# Fitting a minibinder to an alanyl-tRNA synthetase family protein

How does a small protein hold on to a surface that mixes exposed backbone, glycine-rich loops, nonpolar patches and charges of both signs? Polar groups that give up water need new partners, while nonpolar ones need a matching shape. This is the problem posed by our target, an alanyl-transfer RNA synthetases family profile domain-containing protein from leotiomyceta.

The target sequence, possibly one domain of the protein: MGLTANLNPPPTFLEQQTQPTQHILPEPKPYCNMSERTKLLYLEHGALYEYTSRVLSVKKVSSLGLDDQALIKNPSDDDHALVTDTTIFHVQGGGQPSDVGVISSDTITFEVTSVRHAAAGGQVLHFGRFSLGPGPFKEGKAIIQNINIEKRELYSRLHTAGHILGLAINALSREGILPPLTESKASHYPGSSGVEFGGLIDGKFKDAIQAKTDEFVAGNGEVRIHWWPMEKLLRDCTGVIEGFALPEGEVEGRVVEIEGLGAYPCGGTHVGSCGKVGQIQVRKIARSKGVSRVSYDVS

The starting minibinder, 81 residues long: RLRRLRIDLYAYDNSFDDPIRFRVRGFDADGDLTASVIATFPSDGYYTLEYDVPDDTNTVRIRPVYSYYVYVRFRARLEPR

This is the structural model for those sequences.
Amino acid sequence: MGLTANLNPPPTFLEQQTQPTQHILPEPKPYCNMSERTKLLYLEHGALYEYTSRVLSVKKVSSLGLDDQALIKNPSDDDHALVTDTTIFHVQGGGQPSDVGVISSDTITFEVTSVRHAAAGGQVLHFGRFSLGPGPFKEGKAIIQNINIEKRELYSRLHTAGHILGLAINALSREGILPPLTESKASHYPGSSGVEFGGLIDGKFKDAIQAKTDEFVAGNGEVRIHWWPMEKLLRDCTGVIEGFALPEGEVEGRVVEIEGLGAYPCGGTHVGSCGKVGQIQVRKIARSKGVSRVSYDVS
Amino acid sequence: RLRRLRIDLYAYDNSFDDPIRFRVRGFDADGDLTASVIATFPSDGYYTLEYDVPDDTNTVRIRPVYSYYVYVRFRARLEPR
């Protein structure tokens, strides 16, 4: 849910030119553009690797608005953006790479190389190239989405591992082994995964962090997906502070809970239990300007 | 007709992915849309935004375009012309 401010400058007294700022108002009428929104099926069904949906548009990248063109690096003349009514492709965000894969019909294959939210929001752009058949797809065409399962599984393991590592560090802080810390940023990209905290994590604690992380993996708690109203999310999630905002069009927040350990608001994909991440290797603890970054990999 | 809307905001993204994007919308007293713009920020920080909006704008709503780990805190006002 976003933040709302009242701008109404009512003339309540002739010699008073200032009015108190009203901070809470009834919600305005919904701004509805729902027929253009891409349904993100992976938010509810993270283990769905093949799905039939319908084409809404296909455009060359060169014909997109400039803000949408900026979403893809080094586009070629052959690059297209495909919009569907529903997608199983994870859209880049939340520190997780986009999925890649194939969108196809009987006679046409489109290779998906990157998946991004449109700059104006609501729609998902599947960037890629046609590799077979006489593209482009016609509007309304039924097409089959196939994501790269190996990459999805790796990204899900890395994302869950980042949550486990964050919860392990928080647990050590609560136990008094680590100082007070404020969780801040995270990235779950292969080869460059890490979680950041405001505060000092001395490098000597690497083994303690590794041990707690290993304990959480071995405990094999279930990873559960919830949709919580904002009040519950702010109360029950780890490390969420005032100002947290839901994406446009959402009234509940998606939450990833690890049984017995804690919960984060999260739009990414995950494995079903902690043990399915494999092994989390804590790498480097780096510190700069009051921020500590703990790097990690999964194996 | 048009008045200057000033917004002082703090923006923070809990990931390293992309520039921060918010949709800023204005609504009249009946809840009907008066203005809609996208603000894009290269990084976390404090920003001042100014827009000319219809003078019947009563409420401002700011939401991330799409992200589950974005924070925004703001104060908005209409300035005299």

All structures and effects on binding here come from computation, not experiment. Each candidate is made from the best design so far, the incumbent, and compared with it.

## A76Q

Adding A76Q to the binder should make binding much weaker. Ala76, in binder strand 6, lightly brushes target Ala5 and Leu7. With glutamine, the binder cannot be placed reliably. The longer, polar side chain may not fit there, though no dependable contacts confirm this.

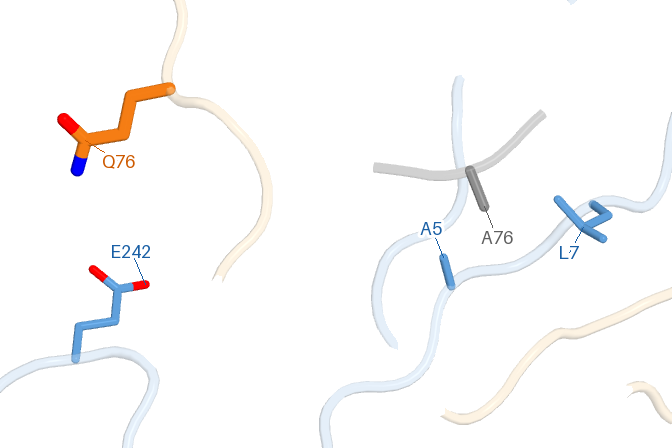
A76Q laid onto the incumbent's pose, with the old side chain gray, the new one orange, and target Ala5, Leu7 and Glu242 blue. In every panel, a dashed line is a polar contact in that particular model; some don't hold up in repeat predictions, and the text doesn't count them.

## V72F

V72F leaves the design a far weaker binder in the prediction. Val72, also in strand 6, rests against target Leu3 and shares a backbone hydrogen bond with target Gly243. The mutant has no convincing binding mode, perhaps because a bulky ring pushes the paired backbones apart.

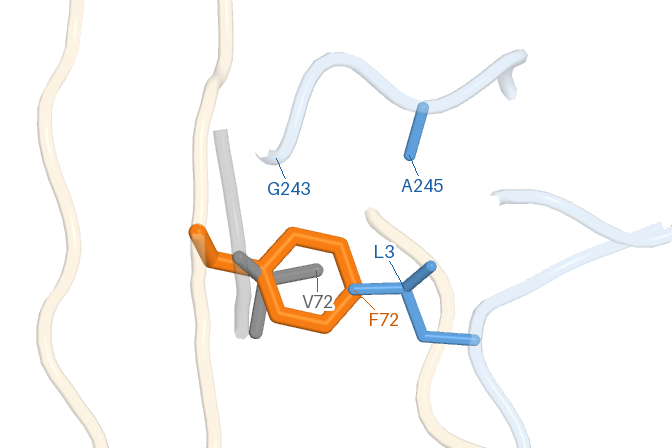
V72F with target Leu3, Gly243 and Ala245.

## Y66H

The computed verdict on Y66H is essentially unchanged binding. Either ring at this binder loop position lies against target His117, suggesting that the smaller one suffices. The incumbent keeps Tyr66.

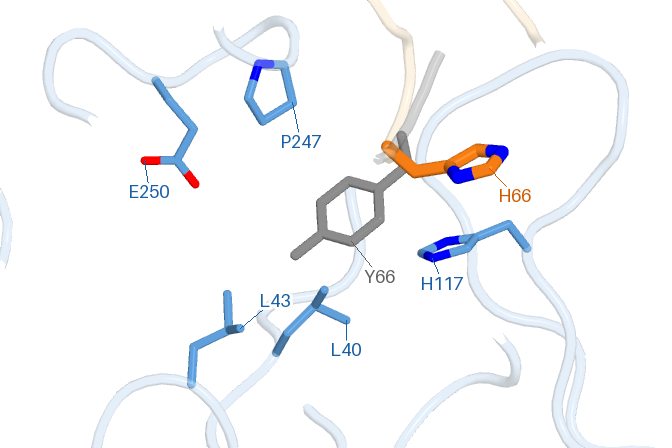
Y66H with target Leu43, His117, Pro247 and Glu250.

## R21L

With R21L, the binder is predicted to fall far short of the incumbent. Arg21 in strand 2 contacts target Ala119, whereas the leucine version yields no trustworthy complex. Leucine might seem a natural partner for alanine, so this contact alone does not explain the loss.

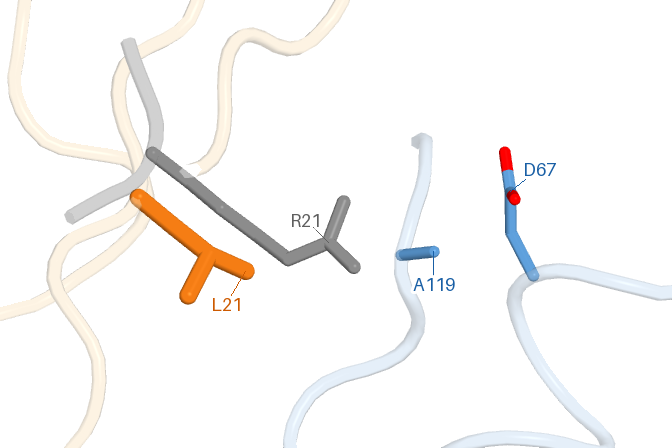
R21L with target Asp67 and Ala119.

## D17I

D17I is expected to weaken binding. From a binder loop, Asp17 hydrogen-bonds to the backbone of target Gly93, Gly94 and Gly95. Isoleucine makes no lasting contact. Glycine-rich loops often cradle an anion with their backbone NH groups, and a hydrocarbon side chain probably forfeits that attraction.

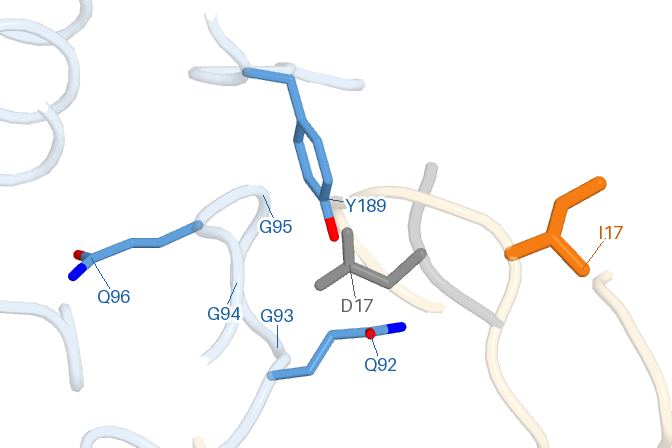
D17I with target Gln92 through Gln96 and Tyr189.

## D13E

Introducing D13E should make binding much weaker. This strand 1 position keeps its backbone hydrogen bond to target Lys185, but the binder shifts: its Leu5 leaves target Leu7, and its Arg21 leaves target Ala119. New contacts elsewhere apparently fail to compensate. Preserving charge need not preserve geometry.

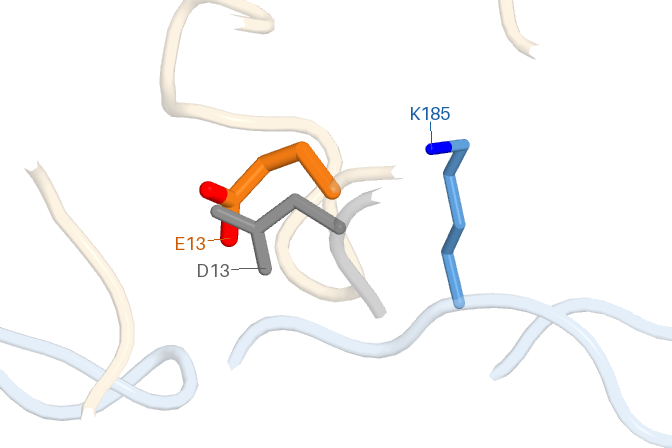
D13E with target Lys185.

## R75P

R75P leaves the binder with far lower predicted affinity. Arg75 has no persistent target contact, yet the mutant finds no reliable placement. Proline lacks a backbone NH and restricts the chain, so it may distort binder strand 6, where Val72 and Phe74 meet the target.

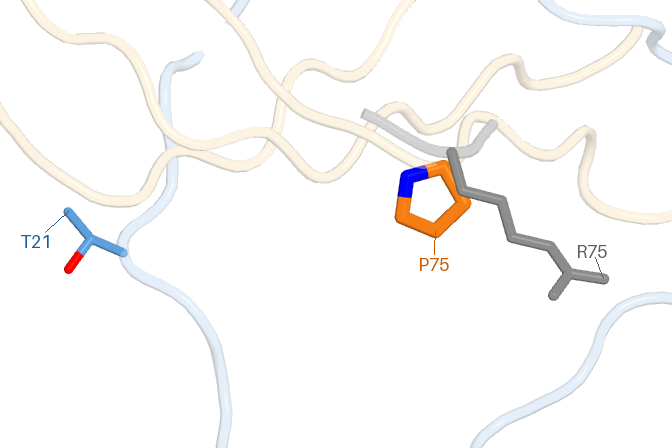
R75P with target Thr21.

## D44Q and R75S

The modelled verdict on D44Q with R75S is sharply reduced binding. Binder loop residue Asp44 forms a salt bridge with target Lys185, while Arg75 has no regular target partner. The mutant complex is too uncertain to interpret. Losing the charge pair could matter, as could serine's effect on strand 6, but the two cannot be separated.

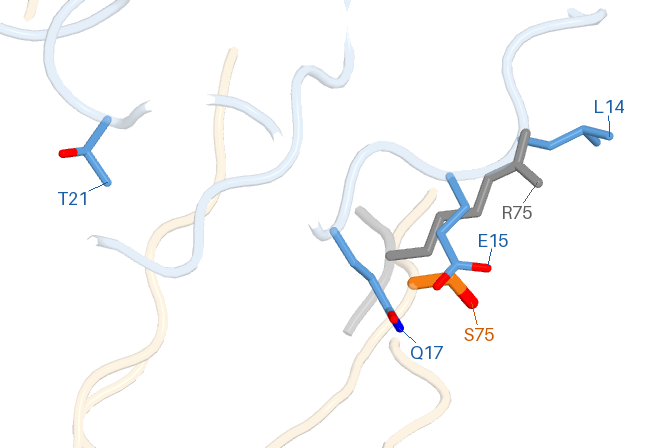
R75S with target Leu14, Glu15, Gln17 and Thr21.

## Y68W

With Y68W, the binder is predicted to outperform the incumbent. Binder loop residue Tyr68 sits among target Leu43, Pro247, Glu250, Arg254, Cys266 and Gly267, hydrogen-bonding to Glu250. Tryptophan gives up that bond and the Leu43 and Cys266 contacts, but reaches target Trp227 and Gly253. Binder Tyr69 also gains contact with target Phe244.

The broader ring plausibly fills this hollow better, even though binder Arg25 loses its salt bridge to target Glu248 and binder Tyr12 its bond to the target Ser184 backbone. Y68W is carried forward.

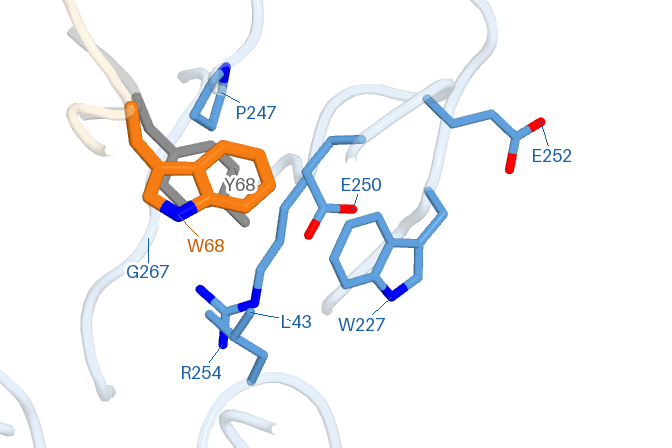
Y68W with target Leu43, Trp227, Pro247, Glu250 and Arg254.

## I62V and R73L

Together, I62V and R73L are expected to weaken binding greatly. Ile62 in strand 5 pairs its backbone with target Leu3, a bond that valine does not retain. In strand 6, Leu73 presses against target Glu242 and Gly243, which arginine only grazes. The binder also shifts. Lost strand pairing may outweigh the added packing, but neither mutation can be blamed alone.

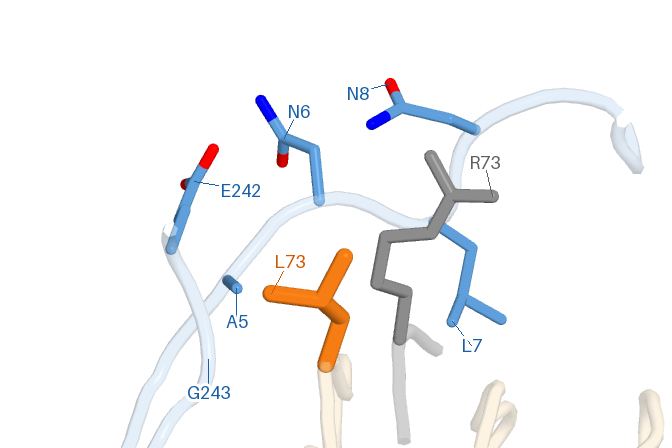
R73L with target Ala5 through Asn8, Glu242 and Gly243.

## R63N

Adding R63N should make little difference to binding. Arg63 in strand 5 hydrogen-bonds to the backbone of target Leu246, Pro247 and Glu250. Asparagine loses these bonds but still touches target Gly2 and Glu248, and binder Arg61 now meets Gly2 too. Perhaps the lost bonds only just repay the cost of displacing water. Arg63 stays.

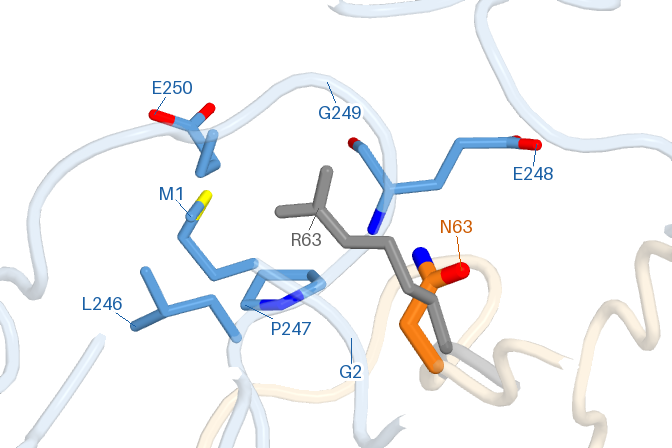
R63N with target Met1, Gly2 and Leu246 through Glu250.

## R23K and V65I

R23K with V65I leaves a much weaker predicted binder. Arg23 in strand 2 hydrogen-bonds to the backbone of target Ala120 and forms a salt bridge with target Glu248. Lysine stays against Glu248 but makes neither bond. At binder loop position 65, both side chains merely skim the target. Arginine's ability to bridge partners offers a likely explanation, although isoleucine's bulk may contribute.

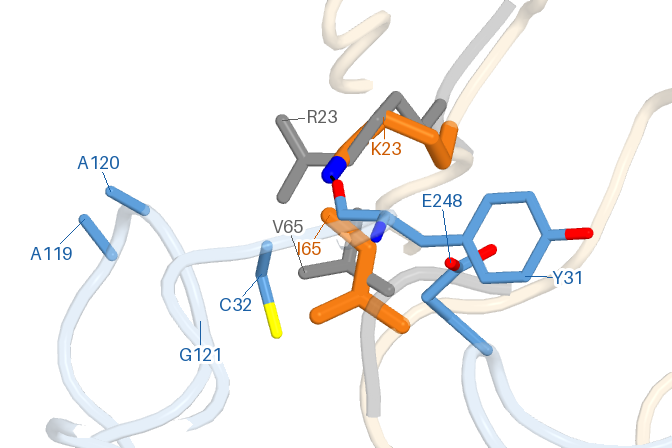
R23K and V65I with target Ala119, Ala120, Gly121 and Glu248.

## Y12D

The predicted verdict on Y12D is greatly reduced binding. Tyr12 in strand 1 hydrogen-bonds to target Ser184 and lies against target Lys185. With aspartate, no credible complex emerges. Despite the nearby positive charge, a short acid probably cannot replace the ring's reach and surface.

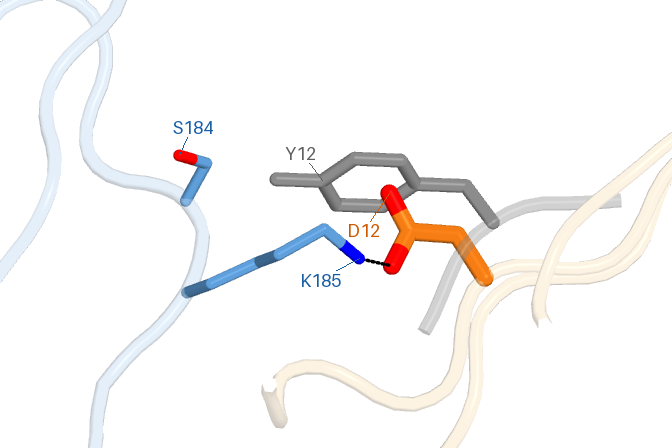
Y12D with target Ser184 and Lys185.

## F16D and R61H

Carrying F16D and R61H, the binder is computed to outperform the incumbent. Binder loop residue Phe16 touches target Lys185, Ala186, Ser187 and Glu196. Aspartate keeps only Lys185, but forms a salt bridge with it. In strand 5, Arg61 grazes target Leu3 and Thr4, whereas histidine settles against target Gly2 and Pro28.

The binder shifts, and its Ser15 gains a hydrogen bond to target Gly95 while its Asp17 engages target Gln92 and Tyr189. Charge pairing, histidine packing and the repositioned loop may all help. Both mutations are carried forward, with their separate contributions unknown.

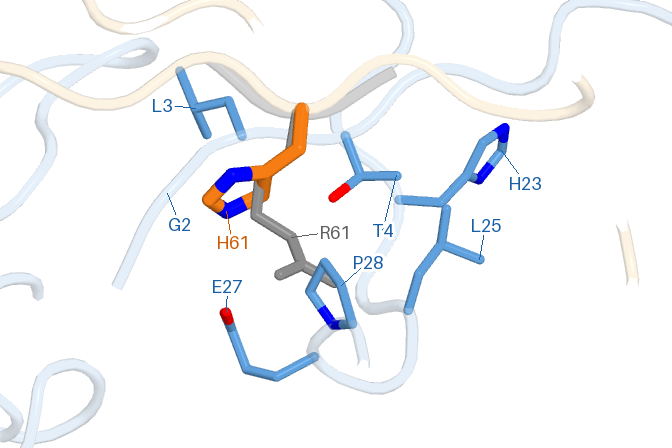
R61H with target Gly2, Leu3, Thr4 and Pro28.

## R25H and N58R

R25H with N58R is expected to leave binding about as it is. In strand 2, histidine retains Arg25's contact with target Tyr31 but loses the salt bridge to target Glu248, which the incumbent has regained. Position 58 in strand 5 keeps its bond to target Leu7, presumably because it involves only backbone atoms. Contacts gained elsewhere may offset the losses. Neither mutation is kept.

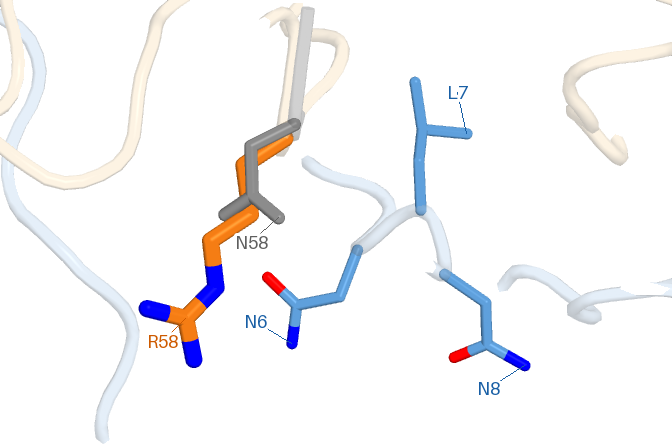
N58R with target Asn6, Leu7 and Asn8.

## The resulting design

The best design combines F16D, R61H and Y68W. It is predicted to bind far better than the start, and its interface is modelled with confidence.

Its sequence: RLRRLRIDLYAYDNSDDDPIRFRVRGFDADGDLTASVIATFPSDGYYTLEYDVPDDTNTVHIRPVYSWYVYVRFRARLEPR

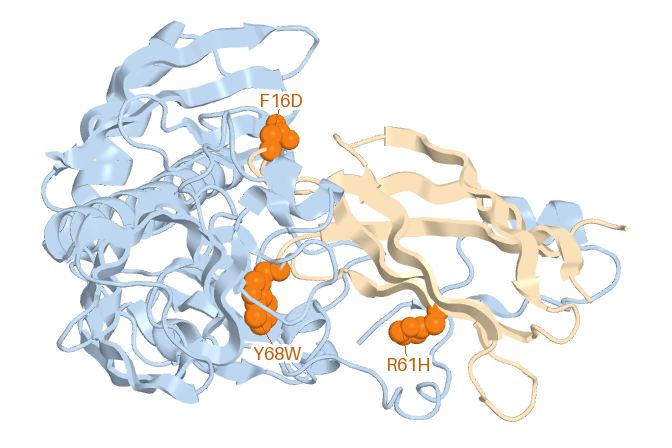
The whole final complex, with the target pale blue, the binder pale orange, and the F16D, R61H and Y68W side chains as orange spheres.

## What this target wants

The predictions favor backbone pairing of binder positions 58, 60 and 62 with target Leu7, Ala5 and Leu3, and of a compact Val72 with target Gly243. They prefer a large aromatic at binder position 68, reaching target Trp227, and tyrosine over aspartate at position 12.

Among charged binder residues, they favor Asp17 at the target's glycine loop and Arg21 near target Ala119. Paired mutations give less direct support for acids at binder positions 16 and 44 around target Lys185, arginine at 23 between target Ala120 and Glu248, and histidine at 61 against target Pro28.

Binder positions 25, 58, 63 and 66 tolerate the replacements tried. The predictions argue against added bulk at 72 or 76, proline in strand 6, and lengthening Asp13, however conservative that mutation looks.